Reshaping a nanobody against L-ectoine synthase

This site on L-ectoine synthase from Streptosporangiaceae posed a problem of mixed chemistry. Aromatic rings and exposed backbone lay beside both acidic and basic side chains, so a binder had to cover nonpolar surface while giving nearby polar groups suitable partners.

Target sequence: MIFRDIADILHTERDVHHEYYRSTRLLLAEDGAGVGLTDTTLNPGTKAAYGYPDRTEIAYCLSGAATAVDLETGEEHAVGPGVLWVAPPGSRFTLAVTEPTRLICVFDPPIEGTGDRRTGPVRR

Starting nanobody: QVQLQESGGGLEQAGDSLRLSCAASGLKLSIYDMGWFRQAPGKEREFVAYISAFDGSTYYTNSVKGRFTISRDNAKNTVYLQMNSLKPEDTAVYYCARAEGWFPTIVEADFAYWGQGTQVTVSS

Structure prediction before any mutation:
Amino acid sequence: MIFRDIADILHTERDVHHEYYRSTRLLLAEDGAGVGLTDTTLNPGTKAAYGYPDRTEIAYCLSGAATAVDLETGEEHAVGPGVLWVAPPGSRFTLAVTEPTRLICVFDPPIEGTGDRRTGPVRR
Amino acid sequence: QVQLQESGGGLEQAGDSLRLSCAASGLKLSIYDMGWFRQAPGKEREFVAYISAFDGSTYYTNSVKGRFTISRDNAKNTVYLQMNSLKPEDTAVYYCARAEGWFPTIVEADFAYWGQGTQVTVSS
């Protein structure tokens, strides 16, 4: 059983933030939960492209406002509280953020992203 | 299973050239953004060079612009760092890593599958 309080991972390597967003990595591949999970806040006034070549991202908006544009089709979608989207592997989209936008993001397979352990022994 | 292996490091003199290679097993590099990082003794690891999988765009830290070139050969599943006009300040262990996704900014925490590194030493 895994128990993790977000307060315990703030200001650690699992708490990544920069110009475009803050992403707190609650579940990574090393945790063994079968999925990745982040609590991510997109910064207002930003517009940028996102995507993953090899995994599904499920994003669920808890608060905020943004516009998503699917770069393959050009379709626009409003993002606000209660909106969910699924980005399959290889999809690329833009997010134009008008209010601080908080997402729970789930990744299948899980993201790897905080260590420098790729050529070492498997963790078991 | 997935491994990145850097090679090509060595002892050089200022002004020399050197090419590093990053070969992958267990994953296909062509769909991922890729980066080179370096760590000098007593310093934090720093970004060096980045190549986009989408359009081949490249980005460099300021101290290497015009001297270093990142490239990839998808048929050989390999990424290269051509280092020209080497300086003693380029002395470091050089690491290759795969980006977790296609992101608007370059942050070390968004990279995975770090290799073991290859030592580059530049004498004055």

All structures and binding effects described here were computed, not measured. Residues are numbered sequentially along each chain, without an antibody numbering scheme. Substitutions always belong to the nanobody, and each mutant was built on, and compared with, the best design so far.

The first mutant was Ala53→Ser/Phe54→Tyr, in CDR2. Ala53 had no stable contact, while Phe54 lay against target Arg92. The resulting complex was predicted to be tighter, and both substitutions were kept. Ser53 found no partner and Tyr54 still rested on that arginine, so the contacts left the gain unexplained.

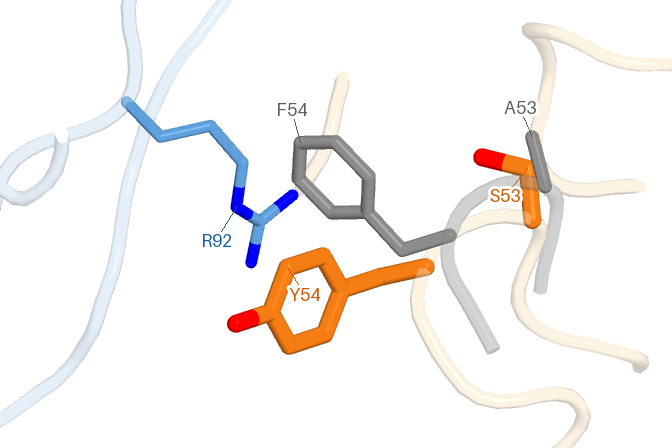
Ala53→Ser/Phe54→Tyr beside target Arg92, with old side chains gray, new ones orange and target residues blue. Only one of the repeated predictions is pictured each time, with dashes for its possible hydrogen bonds; the text follows the consensus of the predictions, so the two can differ.

In Tyr32→Gly/Ala112→Val, the CDR1 tyrosine had touched target Pro53 and Asp54, hydrogen bonding to the latter, and the CDR3 alanine had touched target Glu112. The computed verdict was reduced binding. Val112 preserved its contact, but Gly32 made none, and binder Asp110 lost a hydrogen bond to target Tyr21. Removing the ring was a plausible, though unisolated, cause.

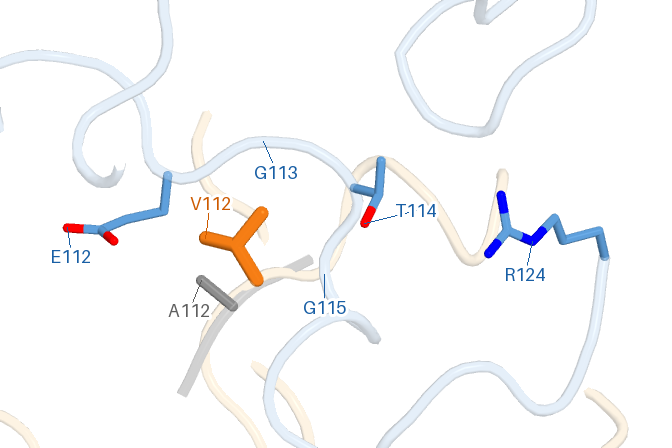
Ala112→Val near target Glu112, Gly113 and Arg124.

Trp102→Met/Ala109→Leu altered CDR3 twice. Trp102 had covered target Gly51, Tyr52, Pro53, Gly90 and Arg92, with a backbone hydrogen bond to Gly51; Ala109 had touched target Val16. Binding was predicted to fall far below the best design so far. No reliable pose emerged. Flexible methionine may have replaced the flat indole poorly, or leucine may have been too large.

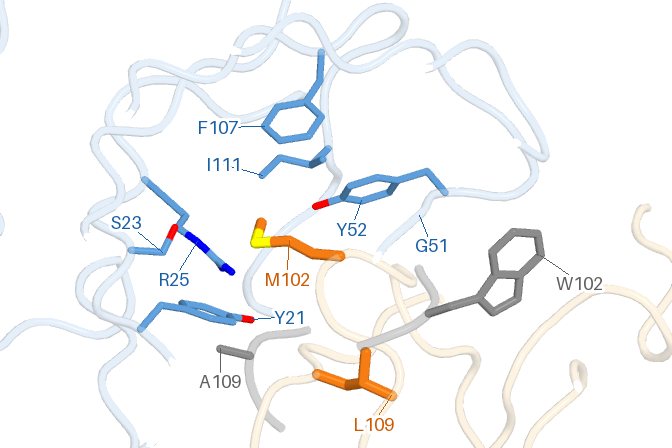
Trp102→Met/Ala109→Leu laid onto the earlier pose, near target Tyr21, Arg25, Gly51 and Tyr52.

Gly101→Gln/Tyr113→Arg replaced a CDR3 glycine that grazed target residues 51–53 and a tyrosine resting on target Glu112. The modelled complex was much looser. Gln101 hydrogen bonded to target Tyr21 and Tyr52, and Arg113 formed a salt bridge with target Glu112. However, the pose shifted, and binder Trp102 and Phe103 both left target Tyr52. The new bonds apparently could not repay the disturbed packing.

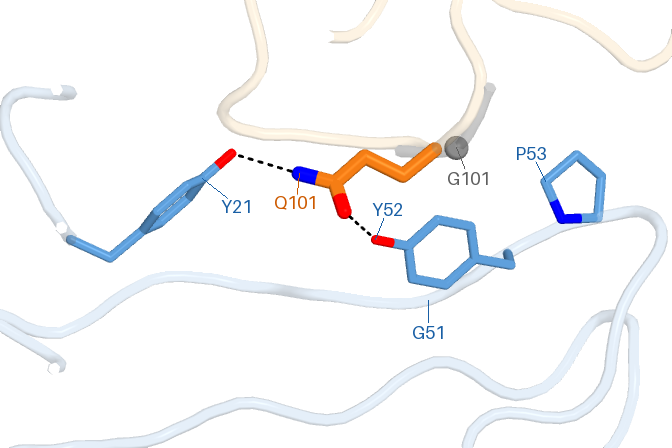
Gly101→Gln among target Tyr21, Gly51, Tyr52 and Pro53.

Glu100→Arg reversed a CDR3 charge. The glutamate had formed a salt bridge with target Arg55, touched target Ile111 and Glu112, and hydrogen bonded to the backbone of target Glu112 and Gly113. The predicted verdict was weaker binding. Arg100 retained the backbone bonds but lost the bridge and approached target Arg25, so in this pose repulsion probably replaced attraction.

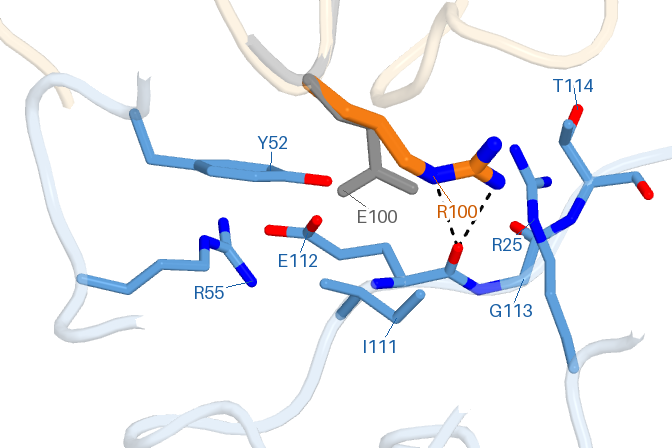
Glu100→Arg near target Arg25, Arg55 and Glu112.

Glu100→Arg/Phe103→Gly combined that reversal with removal of a CDR3 ring that had leaned on target Tyr52. The calculation indicated a gain in binding, and both substitutions were carried forward. The nanobody shifted, and Arg100 now formed a salt bridge with target Glu112. Binder Tyr54 reached target Ala49, Leu71 and Thr94, while CDR1 lost its packing on target Pro53 and its hydrogen bond to target Asp54. Since arginine alone had scored as a loss, removing the ring probably allowed a pose that suited it. Glycine alone was not tested.

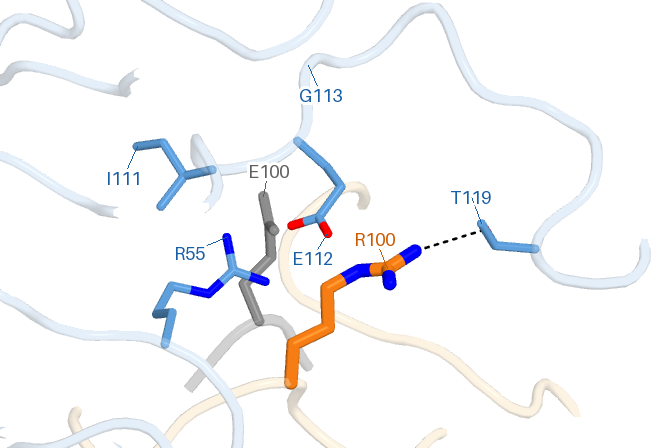
Glu100→Arg near target Arg55, Ile111 and Glu112.

Trp102→Tyr/Pro104→Gln exchanged the indole over target Gly51 and its neighbors, along with a CDR3 proline nestled among target His18, Tyr20, Ala48 and Tyr50. That proline's backbone had also hydrogen bonded to target Tyr21. The complex was expected to be far looser. Tyr102 reproduced the tryptophan's contacts, but Gln104 held none, and the pose moved, separating binder Tyr54 from its new partners. This pointed toward the proline's loss, without isolating it.

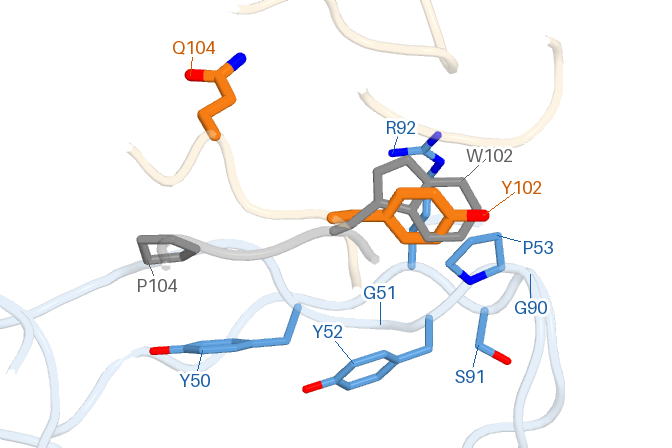
Trp102→Tyr/Pro104→Gln, with target residues 50–53 and 90–92.

Before Ser53→Asn/Ala109→Asn, the serine had come to hydrogen bond with target Arg92, and the alanine to touch target Gly113. The computed verdict was essentially unchanged binding, and neither substitution was kept. Asn53 maintained the bond, while Asn109 added contacts with target Glu112 and Thr114 and a hydrogen bond to the target's Gly113 backbone. The cost of stripping water from the amides may have offset these additions.

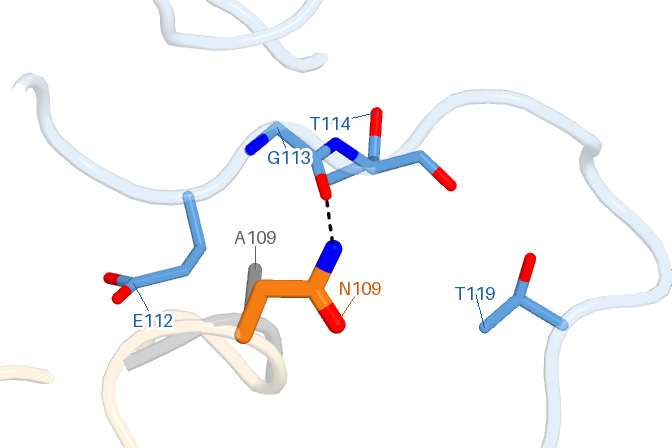
Ala109→Asn beside target Glu112, Gly113 and Thr114.

Pro104→Tyr changed only the proline held among target His18, Tyr20, Ala48 and Tyr50. Predicted binding showed a large loss, and the nanobody had no dependable placement. Together with the glutamine mutant, this suggested that the niche suited a compact ring that also restrained the loop's backbone.

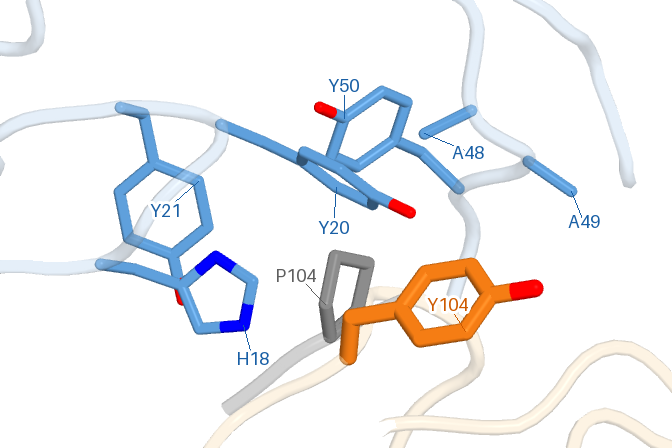
Pro104→Tyr among target His18, Tyr20, Ala48 and Tyr50.

Ile106→Ser replaced a CDR3 side chain that only brushed target Val16, His17 and His18. The modelled complex was tighter, and this became the best design so far. Ser106 merely skimmed the two histidines, so contacts did not explain the result. Perhaps a small polar group suited a poorly buried position better.

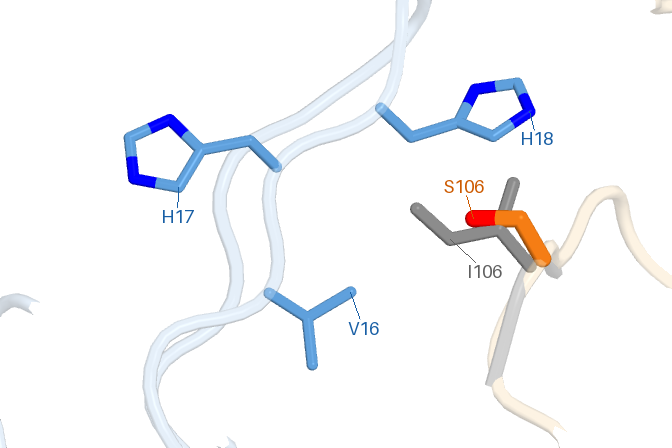
Ile106→Ser beside target Val16, His17 and His18.

Ser53→Trp/Trp102→Asp replaced the serine bonded to target Arg92 and the indole spread over target residues 50–53, Gly90 and Arg92. The predicted verdict was sharply reduced binding, with no credible pose. Aspartate would offer charge in place of broad packing, and tryptophan might crowd position 53; either could have been responsible.

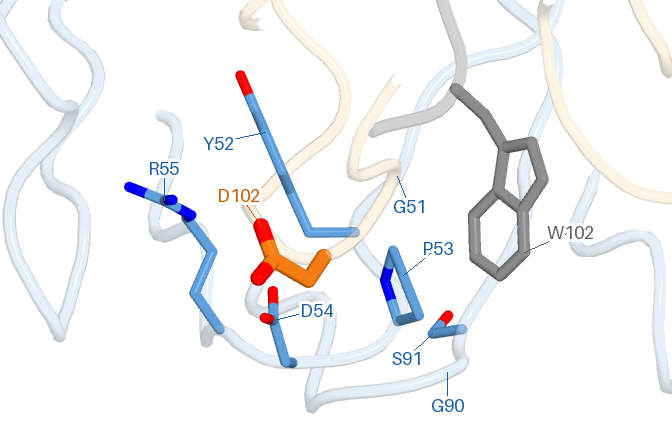
Trp102→Asp laid onto the earlier pose, near target Gly51, Tyr52, Pro53 and Asp54.

In Gly101→Ala/Val107→Tyr, the glycine had lightly touched target residues 51–53, and the CDR3 valine had rested on target Val16 and Arg25. Computed binding fell well short of the best design so far. Ala101 met target Tyr52, while Tyr107 kept valine's partners and reached target Thr114 and the backbone of target Glu13. Yet the pose shifted, and binder Glu108 lost its salt bridge to target Arg117. Added bulk at either position may have displaced the loop.

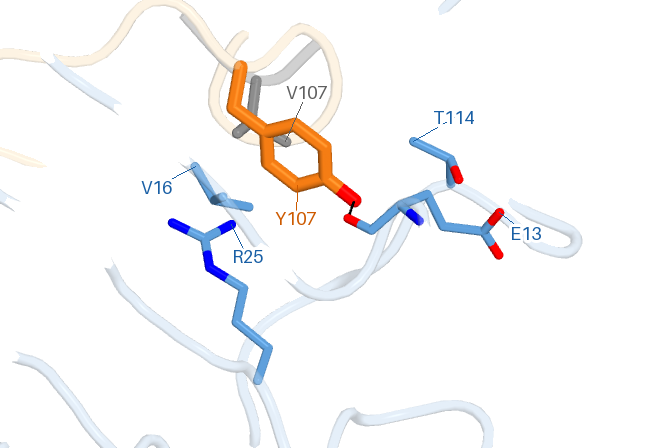
Val107→Tyr near target Glu13, Val16, Arg25 and Thr114.

Tyr32→Arg/Gly103→Val changed a tyrosine that by then scarcely reached target Pro53 and a glycine whose backbone hydrogen bonded to that of target Ala49. The complex was predicted to be much looser, and its geometry was uncertain. Branched valine could have obstructed the close backbone approach, although the new charge might also have mattered.

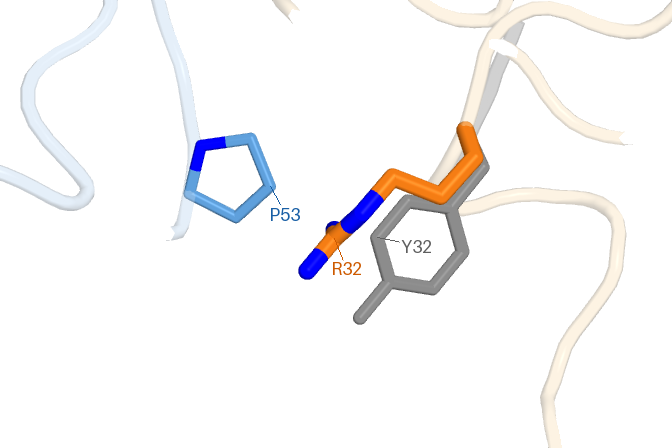
Tyr32→Arg laid onto the earlier pose, beside target Pro53.

Ser53→Gly/Thr105→Asp removed the hydroxyl bonded to target Arg92 and altered a CDR3 threonine on the fringe of target His18, Tyr21 and Arg25. The modelled verdict was greatly reduced binding, without a trustworthy pose. The earlier contacts offered no clear explanation, though a lost hydrogen bond or a poorly solvated carboxylate could have contributed.

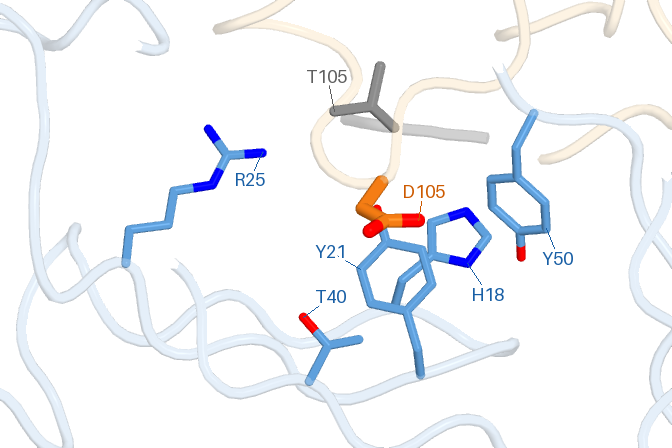
Thr105→Asp laid onto the earlier pose, near target His18, Tyr21 and Arg25.

Trp102→Ser/Gly103→Tyr replaced the adjacent residues that paired with the backbone of target Gly51 and Ala49, respectively. Expected binding suffered a large loss, and no convincing complex formed in the model. Moving the aromatic bulk along by one position probably both uncovered the tryptophan's patch and crowded the backbone pairing.

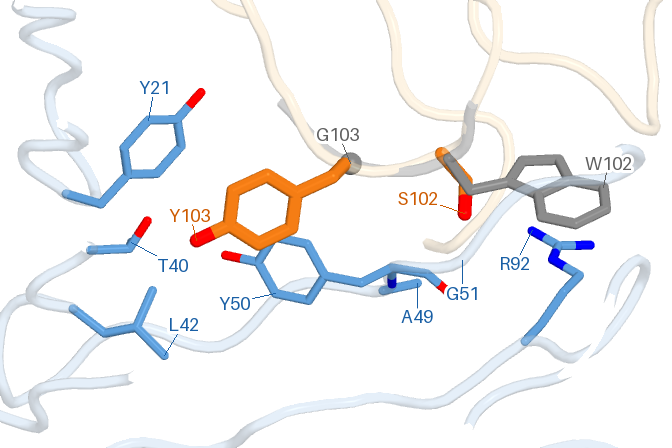
Trp102→Ser/Gly103→Tyr laid onto the earlier pose, near target Ala49, Tyr50, Gly51 and Arg92.

The best design overall carried Ala53→Ser/Phe54→Tyr/Glu100→Arg/Phe103→Gly/Ile106→Ser. It had a confidently modelled interface and was predicted to bind far better than the starting nanobody.

Final sequence: QVQLQESGGGLEQAGDSLRLSCAASGLKLSIYDMGWFRQAPGKEREFVAYISSYDGSTYYTNSVKGRFTISRDNAKNTVYLQMNSLKPEDTAVYYCARARGWGPTSVEADFAYWGQGTQVTVSS

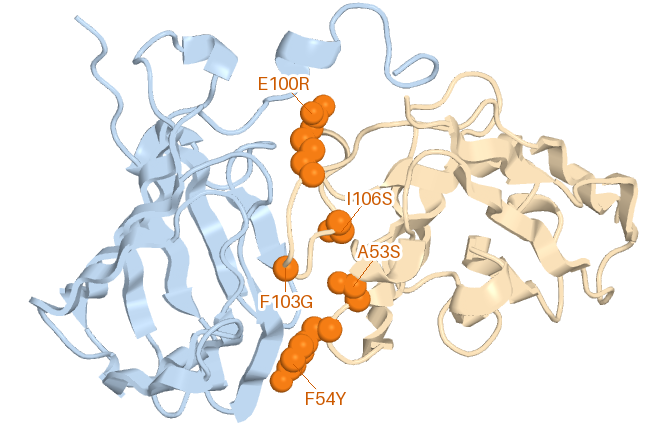
The whole final complex, with the target pale blue, the binder pale orange and side chains differing from the start as orange spheres.

Against this target, the predictions favored a CDR3 lying close along target Ala49 to Gly51. They favored a broad aromatic ring at binder position 102, glycines at 101 and 103, and proline at 104 among the target's rings. The evidence was most direct for proline, since the others were changed only in pairs.

Around that core, the favored design paired binder Arg100, Glu108 and Asp110 with target Glu112, Arg117 and Arg25, respectively, and Arg100 was favored only alongside Gly103. Binder positions 53 and 106 suited small polar side chains, Val107 supplied compact packing, Tyr54 covered target Ala49, Leu71 and Thr94, and Tyr59 met target His18 and Tyr20. The predictions argued against shrinking residue 102, enlarging its neighboring glycines, replacing the proline, or adding hydrogen bonds at the expense of existing packing.